Side-chain edits to a minibinder against a DUF5615 protein

This site on a DUF5615 domain-containing protein from Caulobacteraceae poses a mixed chemical problem. An exposed strand edge offers backbone hydrogen bonds, the helix beside it mingles small nonpolar side chains with long charged ones, and a cluster of arginines lies to one side. A binder has to meet all of this with one small surface. The structures and outcomes described here are computed predictions, plausible but never checked by experiment.

Target sequence: MKFLVDAQLPPSLAQWLRGKGHEADHVISVAALDAPDAVIWDLAIQNDYVIVTKDRDFVEWARSRRPRARIVWVRLGNMRREVLEARMDQAWPELERALASLVSVIEVGR

Starting binder, 67 residues: QRDITIDIDDDGNFDKERIGREAVRQLEEQLGGEVEEVVDVRREEDGEIEVWVRLLVISIYFYLLPQ

Co-folded model of the target and the binder:
């Protein structure tokens, strides 16, 4: 799978996803860091990215827009990069299975 | 792009419990694991059905096409 990590998440999360055996880009490598959400959404649709984001607006767009981008919604709060990666590791078995299924939005955390 | 279809009654009866059970059955088949809870089932304005489920560590939202 191919992931697009939003600007609010660290570039190292894209490296973490690549370490899991997937393709991943951080938004800074494929667009401007301040790219509007609409640009990010269109890139995801055109290139079959799964959007990895903290931003609830992408989740709302997945409810209302067709075609849908798939979303990984990170609700883990503010945390250090290492702690974020550890929490993502804990969720990864379920997250990877869900991404291989029919899901549109996966919420991580709470 | 995996679409799931689900039957609803001709008279427009929206049985959340039946739809939730069928949605979970189909989802568990694809996941190879168990859903912990159906959190909500709702009909969207465009006629699609949103299903919100909880697994052990994550939550999932997915959409069904009514037939």
């Amino acid at each position: 799978m191919k992931f697009l990590v939003d600007a609010q998440l660290p570039p190292s999360l894209a490296q973490w996803l690549r370490g899991k055996g997937h393709e991943a880009d951080h938004v800074i490598s494929v667009a401007a860091l301040d790219a509007p959400d609409a640009v990010i959404w269109d890139l995801a649709i055109q290139n079959d990215y799964v959007i990895v984001t903290k931003d609830r607006d992408f989740v709302e767009w997945a409810r209302s827009r067709r075609p849908r981008a798939r979303i990984v919604w990170v609700r883990l709060g503010n945390m250090r990069r290492e702690v974020l990666e550890a929490r993502m590791d804990q969720a990864w078995p379920e997250l990877e299975r869900a991404l291989a299924s029919l899901v549109s939005v996966i919420e991580v955390g709470r | 792009q995996r679409d799931i279809t689900i039957d609803i009654d001709d008279d427009g009866n929206f049985d959340k419990e039946r739809i939730g059970r069928e949605a979970v059955r189909q989802l568990e088949e694809q996941l190879g694991g168990e859903v912990e809870e159906v959190v909500d089932v709702r009909r969207e304005e465009d006629g699609e059905i949103e299903v919100w489920v909880r697994l052990l560590v994550i939550s999932i939202y997915f959409y069904l096409l009514p037939q």

In the starting model, the binder's third strand, I58 to Y63, paired with the target's strand around V105 and E107. The binder loop leading into it, L55 to V57, lay against target E94. Binder D46, E48 and E50 faced the target's arginines, while the binder's N-terminus and first helix rested near target R97 to L102. Each trial edited the binder that was the running best and was compared with it.

Trial 1 made I60K, and the variant was predicted to bind the target worse. I60, in the third strand, had rested against target A98 and V103, and with lysine there the binder could not be placed reliably. The likely cost was bringing a charge among nonpolar side chains that cannot compensate for it.

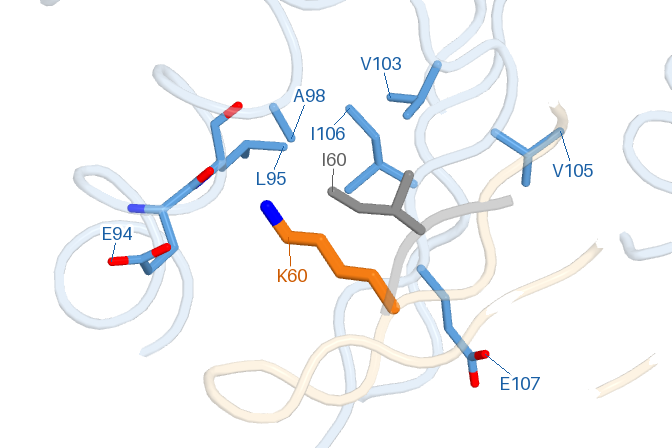
I60K beside target A98, V103 and their neighbors, with the old side chain gray, the new one orange and target residues blue. The close-ups each come from a single predicted structure, whose polar contacts are dashed; a bond that most other predictions lack is treated as absent in the text.

Trial 2, D46W, came out as preserving predicted affinity. The loop aspartate had formed a salt bridge with target R66, whereas tryptophan lay against target S64 and R66. An aromatic face against arginine may have been a fair exchange for the ion pair, but the edit was not kept.

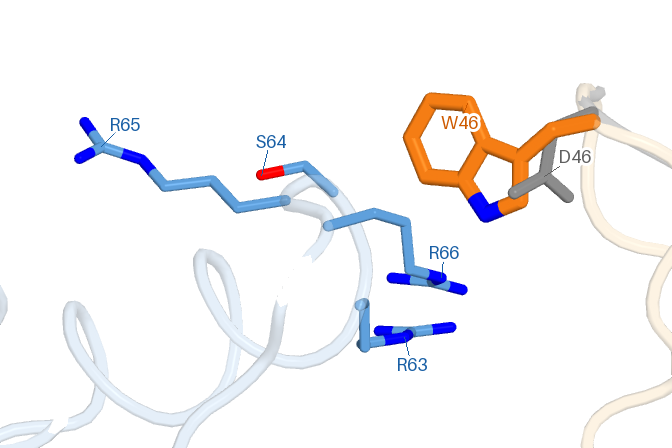
D46W with target R63, S64, R65 and R66.

Trial 3 introduced E48T, and predicted binding went down. From the second strand, E48 had formed salt bridges with target R66 and R68. The variant had no dependable docking arrangement, plausibly because threonine has neither the charge nor the reach to engage those arginines.

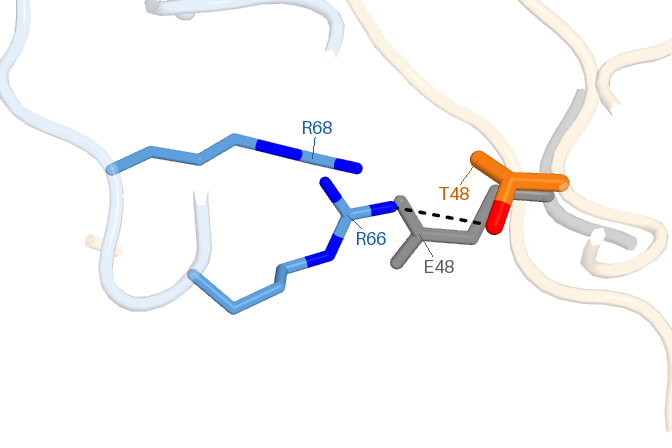
E48T with target R66 and R68.

In trial 4, R2Y+E50Y was predicted to be detrimental to binding. Binder R2 had hydrogen-bonded to the backbone of target A100 and leaned on L102, while binder E50, in the second strand, had paired with target R63. The new complex was too uncertain to read. Losing the salt bridge could have mattered, but the edits were not separated.

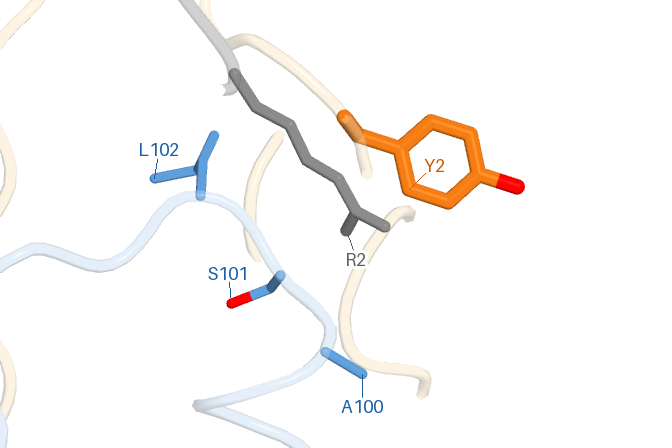
R2Y near target A100, S101 and L102, with the variant laid onto the earlier design's pose.

In trial 5, the computed effect of L55Y+I60M on binding was unfavorable. Binder L55 had lain against target E94, and binder I60 against target A98 and V103. No trustworthy placement emerged for the variant, so this trial alone could not say which replacement was poorly accommodated. The starting design remained the running best.

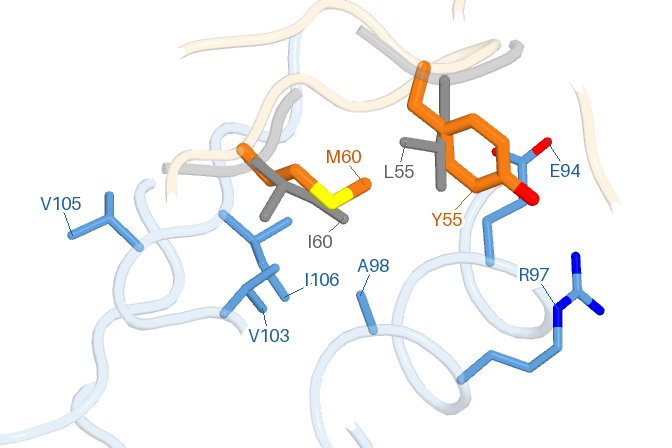
L55Y+I60M with target residues including E94, R97, A98 and V103.

Trial 6 made E44F, and the variant was expected to bind about equally well. E44, in the first strand, had only grazed target R63, and phenylalanine settled against that arginine. The closer contact brought no evident advantage, perhaps because it came at the price of a complementary charge, and glutamate stayed.

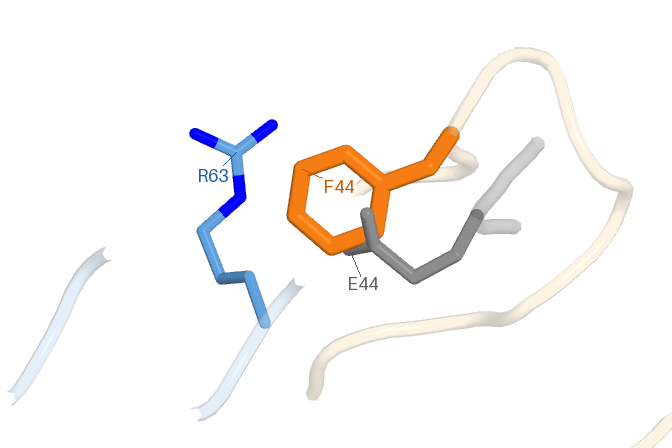
E44F with target R63.

Trial 7, V57Y, was modelled as enhancing affinity. In the loop before the third strand, valine had touched target A91 and E94, with its backbone hydrogen-bonded to E94. Tyrosine preserved all of that and reached target Q90 as well. Elsewhere, binder I58 gained contact with target V108, binder E50 packed against target R63, and the backbone of binder L31 bonded to target R97. The larger ring probably covered more of the helix and helped seat the neighboring strand. This variant became the running best.

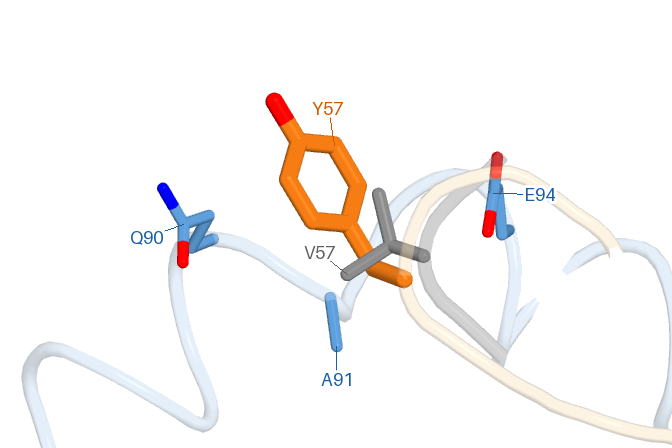
V57Y with target Q90, A91 and E94.

Trial 8 introduced G33V, and predicted binding went up. The glycine, in the loop after the first helix, had made no lasting contact, whereas valine lay against target R97. The backbone hydrogen bond to that arginine passed from binder L31 to G32, L31 stopped packing against it, and binder I4 met target S101. Valine plausibly gave the arginine's aliphatic stem a surface to rest on, and may also have stiffened the loop. G33V was carried forward.

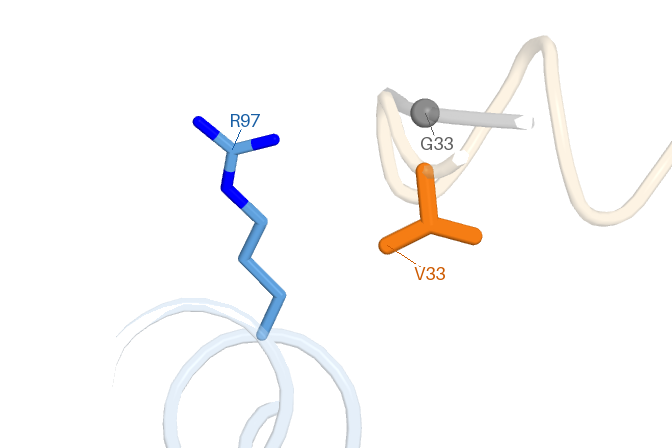
G33V with target R97.

In trial 9, F62L was predicted to benefit binding. Both side chains at this third-strand position only brushed target V103, so direct contact does not explain the gain. Binder I58 did pick up target L95, which might reflect a small adjustment in how the strand sat. The edit joined V57Y and G33V in the running best.

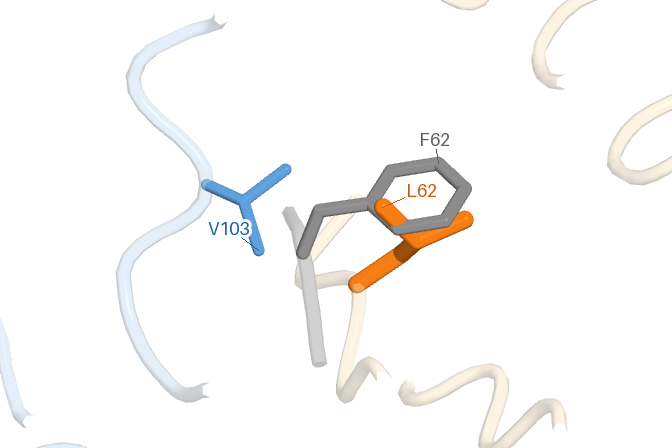
F62L with target V103.

In trial 10, the computed effect of L31N on binding was neutral. L31, in the first helix, was by then resting on target S101, and asparagine instead hydrogen-bonded to the backbone of target R97. Meanwhile the backbone bonds from binder G32 to target R97 and from binder Y57 to target G109 disappeared, as did the contact of binder I58 with target L95. Gain and losses seem to have cancelled, and leucine was retained.

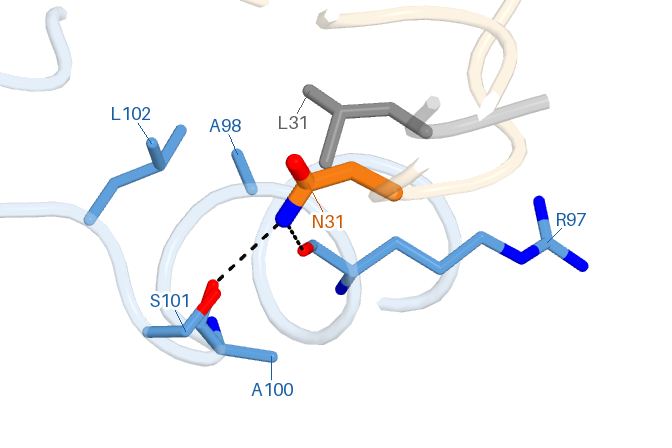
L31N with target R97, A98, A100, S101 and L102.

Trial 11 made L56H, and the variant was predicted to bind about as well as the running best. This loop position hydrogen-bonded to target E94 through its backbone, before and after. Histidine offers the same main chain as leucine, which probably explains the indifference. The edit was set aside.

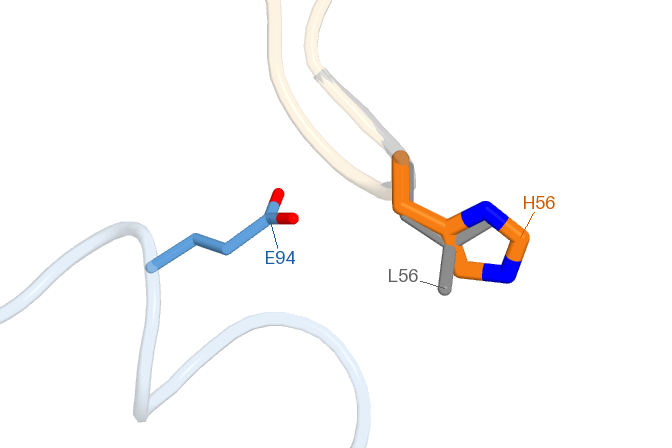
L56H with target E94.

Trial 12, I60M alone, was modelled as preserving affinity. Methionine met target A98 and V103 just as isoleucine had. Binder L62 gained packing against target V103, while binder I58 lost target L95 and binder S59 no longer packed against target E107. Read beside I60K, this suggests that the position tolerates a change of shape if it stays nonpolar. It also casts suspicion on L55Y in trial 5, although the surrounding design had since changed. Isoleucine stayed.

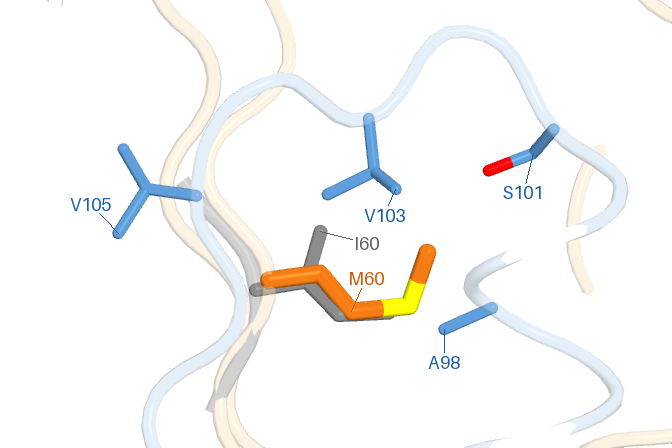
I60M with target A98, S101, V103 and V105.

Trial 13 introduced R2I+L56K, and predicted binding rose. Near the binder's N-terminus, R2 had leaned on target L102, whereas I2 made a main-chain hydrogen bond with the backbone of target S101. Binder K56 kept the backbone bond to target E94. Isoleucine may have favored a more extended terminus, and lysine may have suited the nearby acid, though no salt bridge appeared. Neither edit can be credited alone, and both entered the running best.

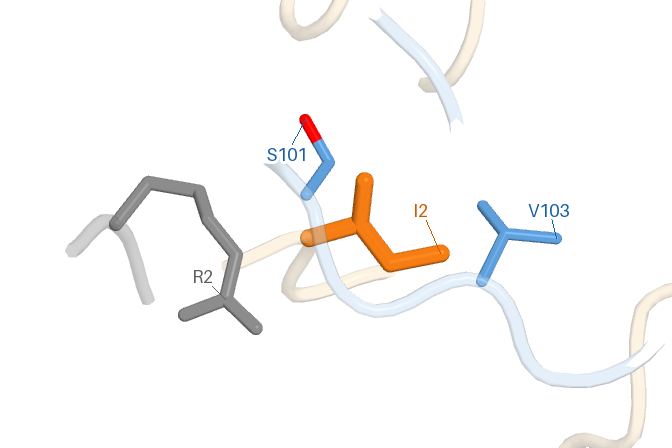
R2I near target S101 and V103, with the old binder laid onto the new pose.

In trial 14, L55I+I58G was predicted to be severely detrimental to binding. I58, at the start of the third strand, had nestled among target E94, L95, I106 and V108, with a backbone bond to E94. Glycine scarcely reached that glutamate, isoleucine at binder position 55 lost the steady contact leucine had made with it, and the binder adopted a different pose. Removing a side chain that spanned the target's helix and strand was a plausible cause, though this trial did not isolate it.

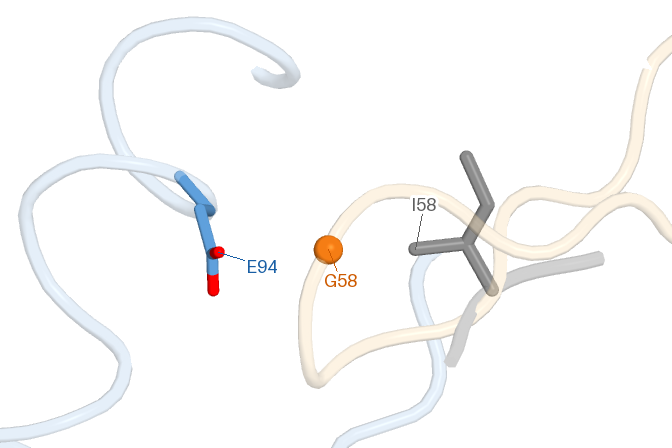
I58G near target E94, with the old binder laid onto the new pose.

In trial 15, the computed effect of E48R+I58S on binding was strongly unfavorable. No reliable complex emerged, so only the old contacts offer a guide. Arginine put a positive charge where binder E48 had paired with target R66 and R68, and serine put a small polar group where binder I58 had met target L95, I106 and V108. Either could be costly, and their shares are unknown.

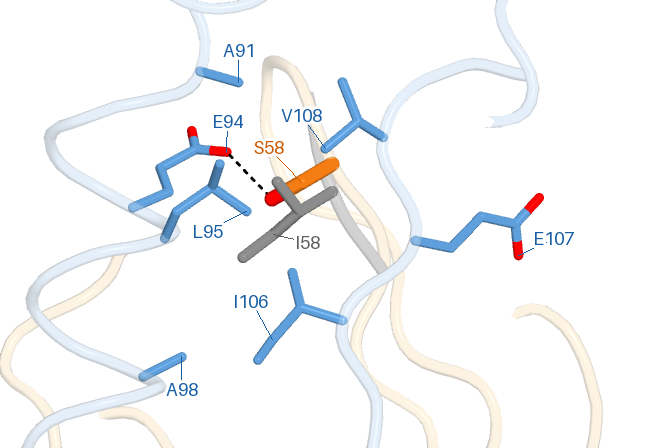
I58S with target residues including E94, L95, I106 and V108.

Trial 16 made I58G by itself, and the variant was predicted to bind far worse. Again the glycine made only glancing contact with target E94, the packing against target L95, I106 and V108 was gone, and the pose changed. This edit was therefore enough for a large loss like that in trial 14. The isoleucine seems to anchor the strand, and glycine's flexibility may have compounded the missing bulk.

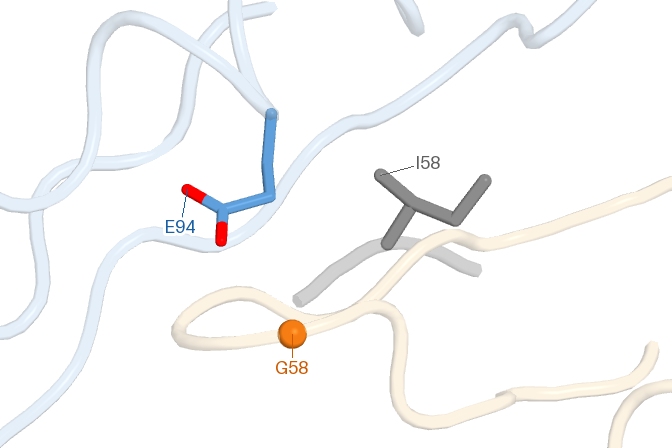
I58G and target E94, with the old binder superimposed on the new pose.

Trial 17 introduced L55A, and predicted binding fell. Leucine had lain along target E94, which alanine hardly reached, and the backbone bond from binder G32 to target R97 was lost too. Even a glutamate has a nonpolar stem, and covering it apparently helped hold this loop against the target's helix.

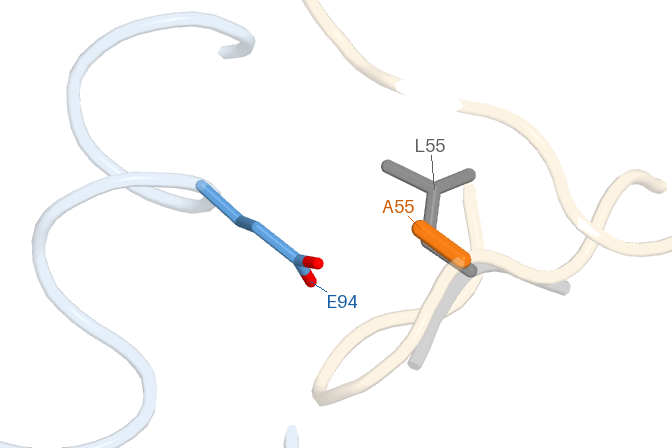
L55A with target E94.

In trial 18, L55R+Y61F was predicted to be highly detrimental to binding. Binder Y61 had paired with the backbone of target V105, packed against that valine and hydrogen-bonded to target E107. Phenylalanine keeps the ring but lacks the hydroxyl for a side-chain hydrogen bond. Arginine replaced the leucine lying against target E94, and any attraction to that acid did not rescue the variant. With no credible placement to inspect, the loss could not be assigned to either edit.

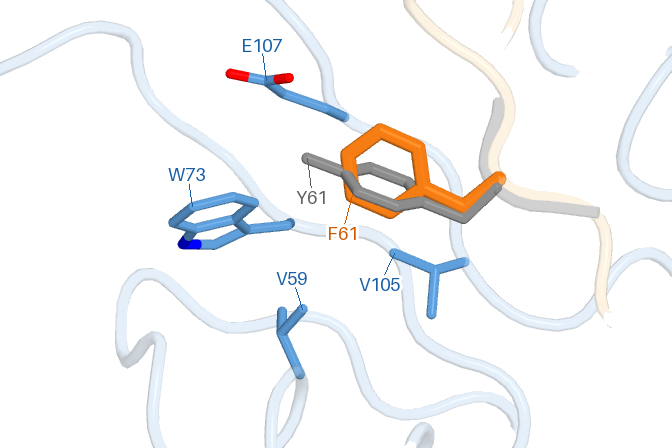
Y61F with target V59, W73, V105 and E107.

The best design overall was the one from trial 13, carrying R2I+G33V+L56K+V57Y+F62L. It was predicted to bind far better than the start, and its interface was modelled with confidence.

Final binder: QIDITIDIDDDGNFDKERIGREAVRQLEEQLGVEVEEVVDVRREEDGEIEVWVRLKYISIYLYLLPQ

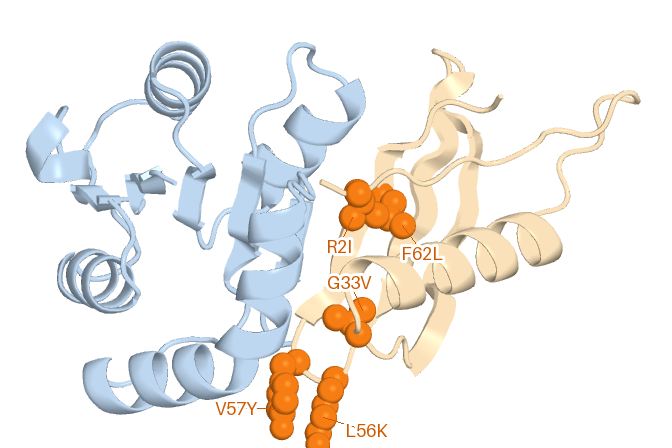
The whole final complex, with the target pale blue, the binder pale orange and the side chains that differ from the start as orange spheres.

The predictions favor a binder that pairs a strand with the target's edge at V105 to G109 and sets nonpolar side chains between that edge and the adjacent helix. Binder position 58 is the clearest anchor, calling for hydrophobic bulk such as isoleucine against target L95, I106 and V108. Binder position 60 accepts isoleucine or methionine against target A98 and V103. Tyrosine is the safer choice at binder position 61, although its hydroxyl was never tested alone.

Along the target's helix, the models prefer binder L55 over target E94, a large ring such as binder Y57 reaching target Q90, and binder V33 against target R97. They also favor binder L62, for unclear reasons, and I2 with K56 as a pair. Facing target R66 and R68, they favor a glutamate at binder position 48, while binder positions 31, 44 and 46 each tolerated the replacement tried. The changes to avoid, on these predictions, are stripping the side chain from binder position 58, putting lysine at 60, trimming the leucine at 55 and removing the acid at 48.